Client: A methionine on the target, a lysozyme from Hyphomicrobiales, lies right against the first helix of my 63-residue minibinder.

The target sequence is: MSAAGKGARVARVKSRYLAGGAAGAALLTFATTYTAGWEGTSYKAYLDTIAQPPVWTICQGDTYDVKPGMVETKAGCEVRLRRQILEHEARMLSCAPELLMAPGETYVAINDWAYNAGTGAACRSSLIRKVKAGDLRGACNELSRWVFAGGKVVKGLANRRVNGLPGLISNRALCLRGLG

The starting binder is: VTPEDRAAFERDERKFRRVQREYLDGGDPDARDIRRRLRALQRRKRRALDRGDAAALRRMLNR

Predicted complex (target, then binder):
Amino acid sequence: MSAAGKGARVARVKSRYLAGGAAGAALLTFATTYTAGWEGTSYKAYLDTIAQPPVWTICQGDTYDVKPGMVETKAGCEVRLRRQILEHEARMLSCAPELLMAPGETYVAINDWAYNAGTGAACRSSLIRKVKAGDLRGACNELSRWVFAGGKVVKGLANRRVNGLPGLISNRALCLRGLG
Amino acid sequence: VTPEDRAAFERDERKFRRVQREYLDGGDPDARDIRRRLRALQRRKRRALDRGDAAALRRMLNR
Repeated sequence: MSAAGKGARVARVKSRYLAGGAAGAALLTFATTYTAGWEGTSYKAYLDTIAQPPVWTICQGDTYDVKPGMVETKAGCEVRLRRQILEHEARMLSCAPELLMAPGETYVAINDWAYNAGTGAACRSSLIRKVKAGDLRGACNELSRWVFAGGKVVKGLANRRVNGLPGLISNRALCLRGLG
Repeated sequence: VTPEDRAAFERDERKFRRVQREYLDGGDPDARDIRRRLRALQRRKRRALDRGDAAALRRMLNR
């Protein structure tokens, strides 16, 4: 309601999660569990000093209406994450509506990558160019390249993109699994 | 192309029609452009099928 669409022209593409009926709702539940698994959760507000300007942050990186000393519940973090996932989905569908043709797991994997890497960088990527060309397997393989920060391979990114963790499938593995 | 490739293309076309119906606002000018772009992608798949280019078709159908 509040700032959605404010100041930005967003293509009129409906959320697959919200407009997809029971299957869309189930996929959103899966997506929230999946992204929460990778992001971790902070039930207590903390100040993110990497952001400029620094910003109070909670749950899985949410900054909406966060105050110093704030504590959230598990259910509250779930609501916040759902909102964040839907906002990022909308940004990705604005640049790459071709994602609607992807299988559900592939869709979630690419959106988790964009959530973590930033939708701006995602929209400019060779990965999304391959999505637009219909080459989803090639797009999934591009995820292996997204393991750097500051010019170095970062273990957490390599795990999220490629290696996975016990009980938590990597972006690339999930992306490819959706394709069969 | 094999009969399996043709069947996969037909399933993809059904998915495309569903996506157009369910997720794209028919009255929005931006949605019209998006529909045009998605139709162009589907035409590329159709052309690969028609010319017998199994490798290109399978890549675009992610097989």

What holds them together?

Consultant: Every structure and outcome here is a model's prediction, plausible but unconfirmed by measurement. That methionine is Met101, met by binder Lys15, Phe16 and Val19. Binder Tyr23 lies against target Lys14 to Arg16 and Leu100. The second helix crosses target Pro97 and Glu98, and the binder's tail reaches target Asp135 to Arg137. Each trial edits the best design so far, which I call the template.

Client: Does combining Y23M, L24P, R37Y and Q42H compromise binding relative to the template?

Consultant: Yes, predicted binding is far worse. In the template, Tyr23 shares a backbone hydrogen bond with target Lys14, Leu24 touches target Val13, Arg37 forms a salt bridge with target Glu98, and Gln42 grazes target Met101. The variant cannot be placed reliably, and no single edit can be blamed.

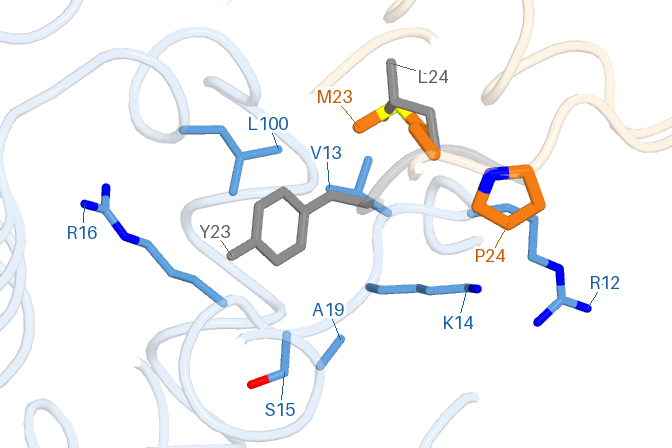
Y23M and L24P are overlaid on the earlier pose near target Val13, Lys14 and Leu100, with old side chains gray, new ones orange and target residues blue. In every panel, a dashed line is a polar contact in that particular model; the text counts only contacts that most of the models share.

Client: True or false: V19A changes binding very little.

Consultant: False; modelled binding deteriorates sharply. Binder Val19, in the first helix, rests against target Leu100 and Met101. With alanine, no dependable arrangement emerges, probably because a lone methyl group covers too little of this hydrophobic patch.

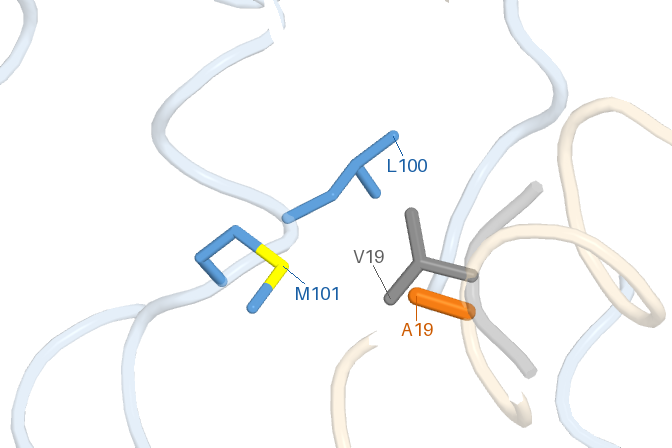
V19A is shown beside target Leu100 and Met101.

Client: Claim: the N62L variant and the template bind about equally. True or false?

Consultant: False; the variant is predicted to bind far worse. In the binder's tail, Asn62 hydrogen-bonds to the backbone of target Leu136 and Arg137 and touches Leu136 and Leu179. Leucine meets target Pro103 instead. Its side chain cannot form hydrogen bonds, which likely costs the tail its anchor.

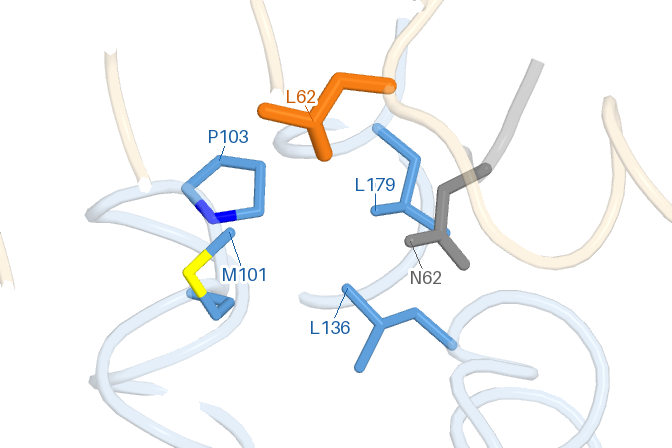
N62L is shown with the old binder laid onto the new pose, near target Pro103, Leu136 and Leu179.

Client: Does L24F compromise binding?

Consultant: No, it is a predicted improvement and becomes the template. In the loop after the binder's first helix, leucine reaches only target Val13. Phenylalanine also reaches target Leu100, so the larger ring plausibly joins these hydrophobic surfaces. Binder Lys15 also ceases to sit near the like charge of target Arg16.

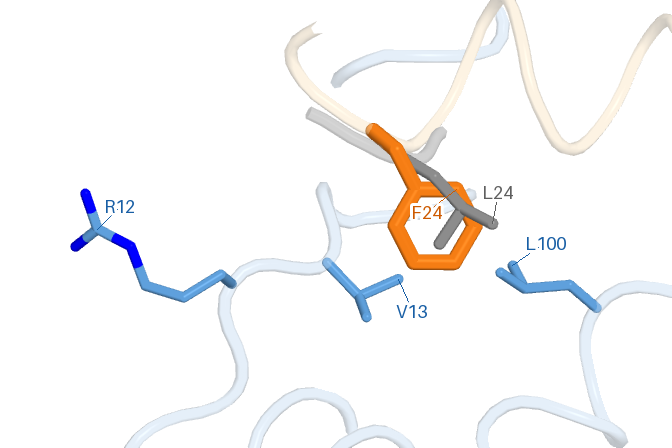
L24F is shown with target Arg12, Val13 and Leu100.

Client: True or false: I34G makes very little difference.

Consultant: False; computed binding improves, and the edit is kept. Ile34, in the binder's second helix, touches target Val13 and Pro97, whereas glycine only skims Pro97. However, binder Phe24 and Arg37 now reach that proline, and Arg37 hydrogen-bonds to the backbone of target Cys95. Removing bulk seems to let the neighbours settle closer.

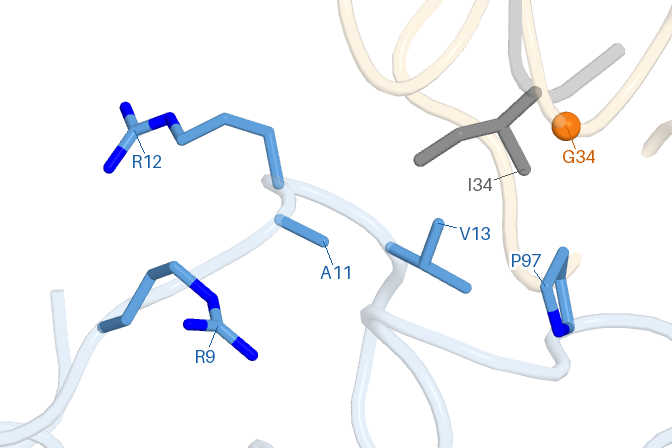
I34G is shown with target Ala11, Val13 and Pro97.

Client: Claim: the F24Y variant binds about as well as the template. Is that true?

Consultant: No, it is expected to bind far worse. Tyrosine keeps target Val13 and Leu100 but loses Pro97. Binder Leu38 also parts from target Pro97 and Met101, and binder Asp28 from target Arg12. The added hydroxyl probably suits this nonpolar patch poorly.

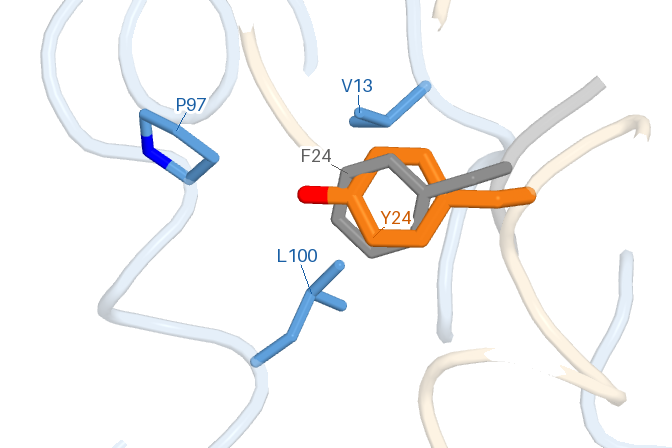
F24Y is shown with target Val13, Pro97 and Leu100.

Client: Does D33R compromise binding?

Consultant: No, predicted binding improves, and this is the new template. Neither residue at this second-helix position holds a lasting contact here. Elsewhere, binder Asp25 gains a salt bridge with target Lys14, and binder Arg37 settles against target Glu98. The benefit may be indirect, but the contacts do not show how it arises.

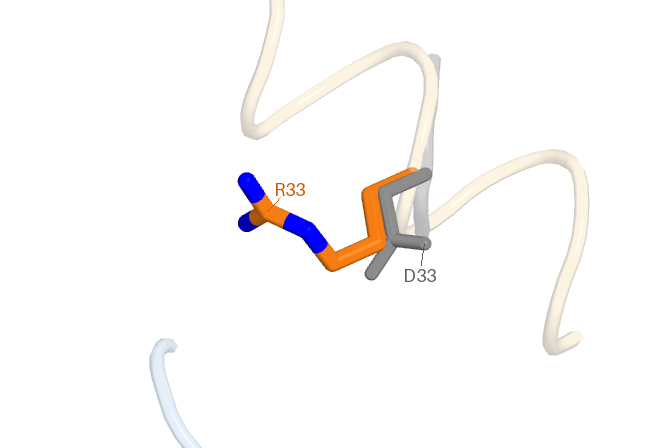
D33R is shown with no target residue close enough to draw.

Client: True or false: D25P changes binding very little.

Consultant: True, as modelled, so the template stays. The binder's loop trades its salt bridge with target Lys14 for proline resting against the same lysine. That charge pair appears replaceable.

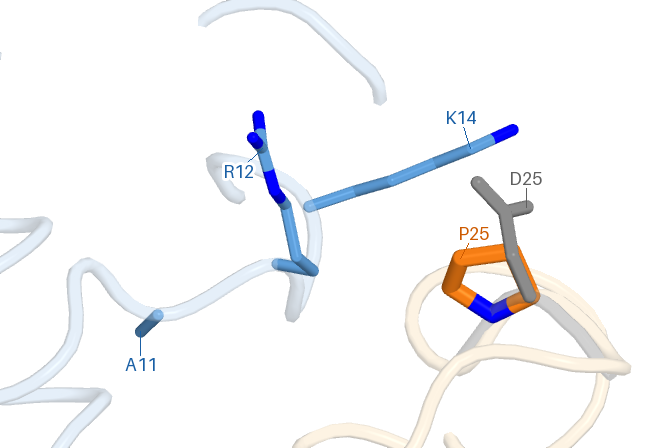
D25P is shown with target Ala11, Arg12 and Lys14.

Client: Claim: a variant with F24L, D28G, P29E and A31D binds about as well as the template. True or false?

Consultant: False; it is predicted to bind better, and all four edits carry forward. Binder Leu24 holds target Val13 and Leu100, though not Pro97. Gly28 gives up the aspartate's contacts with target Ala11 and Arg12. In the second helix, Glu29, like the proline before it, has no regular partner, while Asp31 brushes target Arg12 as well as Val13. Binder Arg33 gains a hydrogen bond to the backbone of target Ser94. No edit can be credited alone.

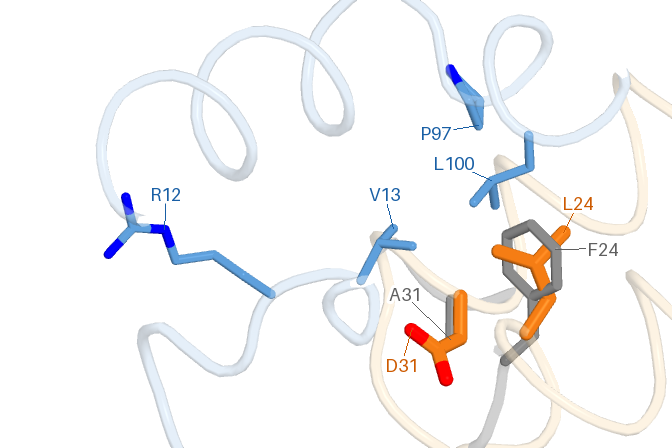
F24L and A31D are shown with target Arg12, Val13, Pro97 and Leu100.

Client: Does R37D compromise binding?

Consultant: No, it about matches the template in the predictions and is not adopted. Binder Arg37 bonds to the backbone of target Cys95, lies against Pro97 and pairs with Glu98, but sits near the target's positive Lys132. Aspartate reverses this, pairing with Lys132 while facing negative Glu98. With both charges on the target, the trade may roughly cancel.

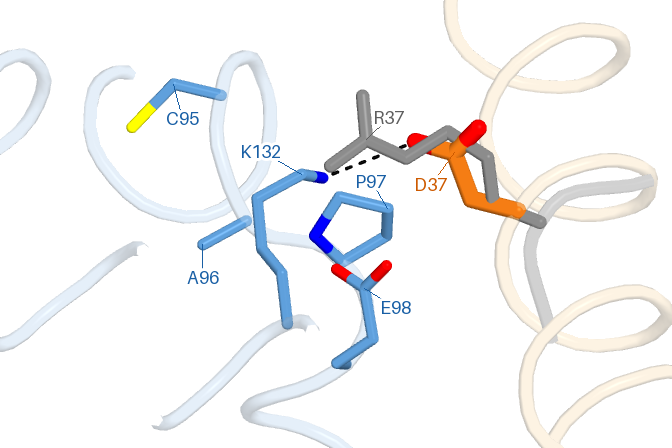
R37D is shown with target Cys95, Pro97, Glu98 and Lys132.

Client: True or false: R37H changes binding very little.

Consultant: True; computed binding is similar, and the template keeps arginine. Histidine retains target Pro97 and hydrogen-bonds to target Lys132, perhaps offsetting the lost links to target Cys95 and Glu98.

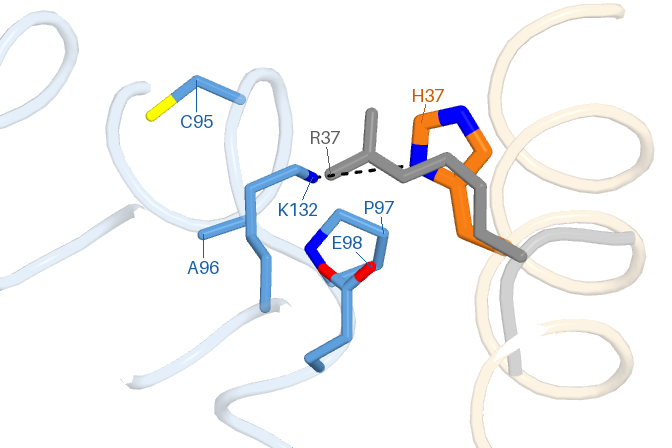
R37H is shown with target Cys95, Pro97, Glu98 and Lys132.

Client: Claim: the L24Y variant and the template bind about equally. True or false?

Consultant: False; predicted binding is far worse. Leucine sits against target Val13 and Leu100, while the tyrosine variant has no trustworthy placement. As with F24Y, a polar hydroxyl on that patch is a plausible cause.

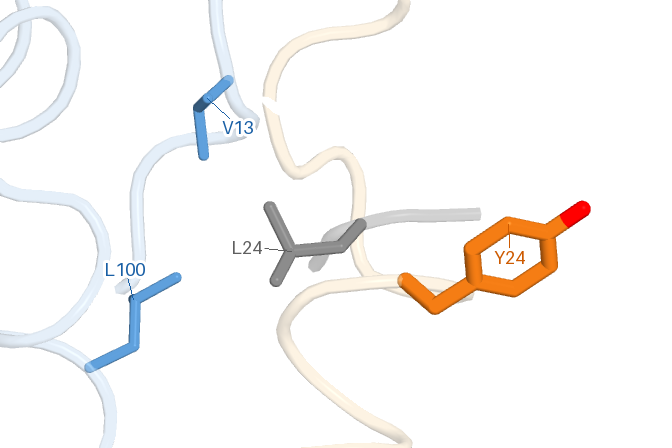
L24Y is overlaid on the earlier pose beside target Val13 and Leu100.

Client: Does R59Y compromise binding?

Consultant: Yes, severely, according to the prediction. Arg59, in the binder's third helix, leans on target Asp135. A flexible, positive side chain may suit that acidic neighbour better than a ring, but the variant's position is too uncertain to tell.

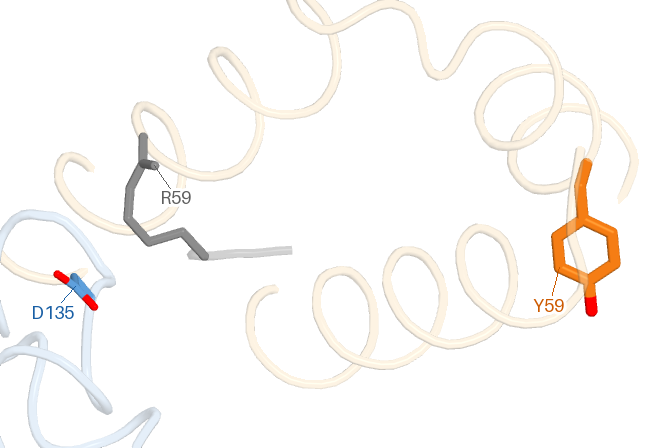
R59Y is overlaid on the earlier pose beside target Asp135.

Client: True or false: D12S, D30A, G34A and R39Y together change binding very little.

Consultant: False; modelled binding deteriorates greatly. Binder positions 12 and 30 only graze the target before and after, and 39 has no stable partner. Ala34 presses on target Pro97, and the binder shifts. Its Leu24, Arg33 and Leu38 lose target Leu100, Ser94 and Pro97, respectively. Added bulk at 34 is a suspect, though this trial does not isolate it.

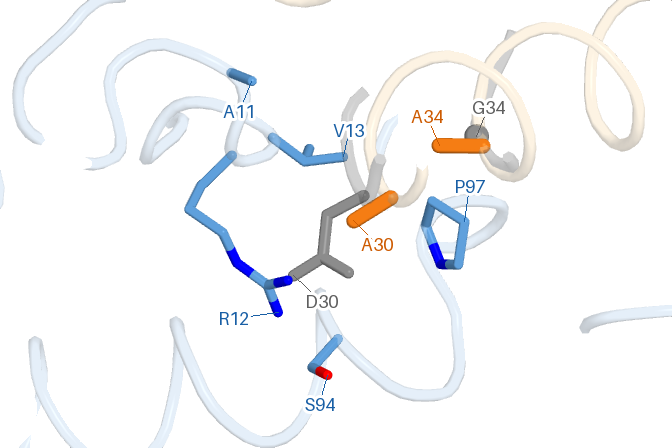
D30A and G34A are shown with target Arg12, Val13, Ser94 and Pro97.

Client: Claim: G34V leaves binding about equal to the template's. True or false?

Consultant: False; the variant is expected to bind far worse. Valine contacts target Val13 and Pro97, where glycine hardly reaches. Yet binder Leu24 loses target Leu100, Arg33 loses its bond to target Ser94, and Arg37 no longer lies snugly against target Glu98. Like the original isoleucine, valine seems to prop the surfaces apart.

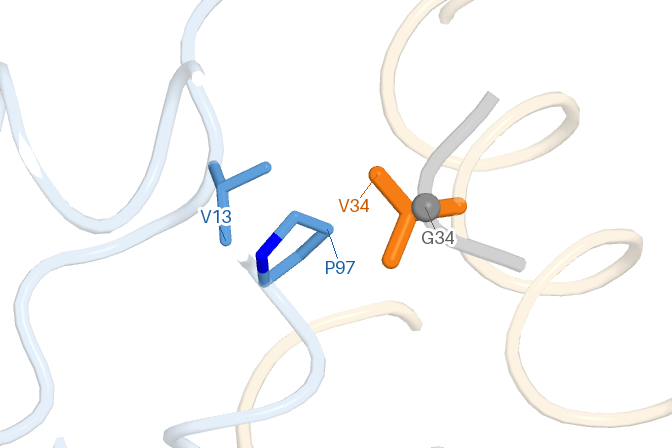
G34V is shown with target Val13 and Pro97.

Client: Does L24A compromise binding?

Consultant: Yes, predicted binding falls steeply. Alanine loses leucine's hold on target Val13 and Leu100, and binder Leu38 comes away from target Pro97, Glu98 and Met101. Alanine is probably too short to secure this loop and the neighbouring helix.

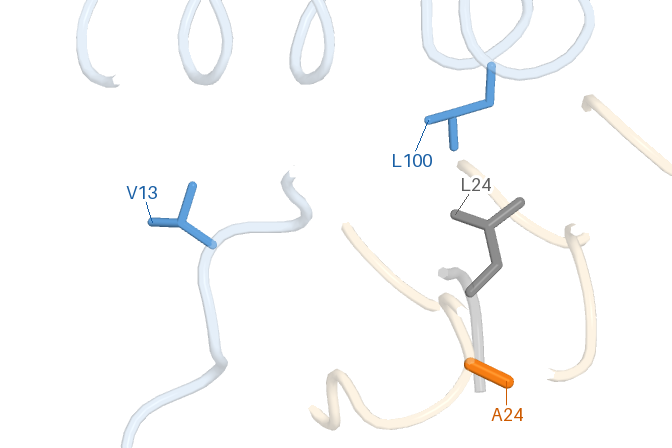
L24A is shown with target Val13 and Leu100.

Client: Which design comes out best?

Consultant: The one carrying D28G, P29E, A31D, D33R and I34G, with position 24 back at leucine. It is predicted to bind far better than the start, with a confidently modelled interface.

Its sequence is: VTPEDRAAFERDERKFRRVQREYLDGGGEDDRRGRRRLRALQRRKRRALDRGDAAALRRMLNR

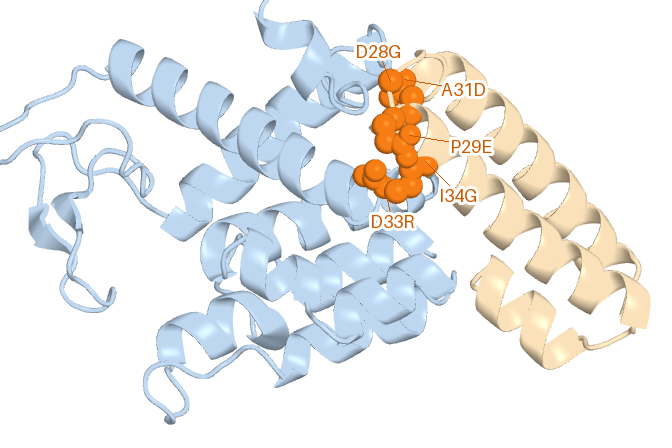
The whole final complex shows the target in pale blue and the binder in pale orange, with side chains that differ from the start as orange spheres.

Client: So what does this target want from a binder?

Consultant: The predictions favor hydrophobic cover over target Val13, Pro97, Leu100 and Met101, supplied by binder Phe16, Val19, Tyr23, Leu24 and Leu38. Of these, only 19 and 24 are tested individually: valine suits 19, and leucine or phenylalanine suits 24. They favor glycine at binder position 34, apparently to let the second helix approach target Pro97.

Around that core, they favor binder Arg33 and Asn62, which hydrogen-bond to target backbone, and binder Arg59 beside target Asp135. Binder position 37 accepts arginine, aspartate or histidine, and 25 accepts aspartate or proline. The predictions argue against alanine at 19 or 24, tyrosine at 24 or 59, branched side chains at 34, and leucine at 62.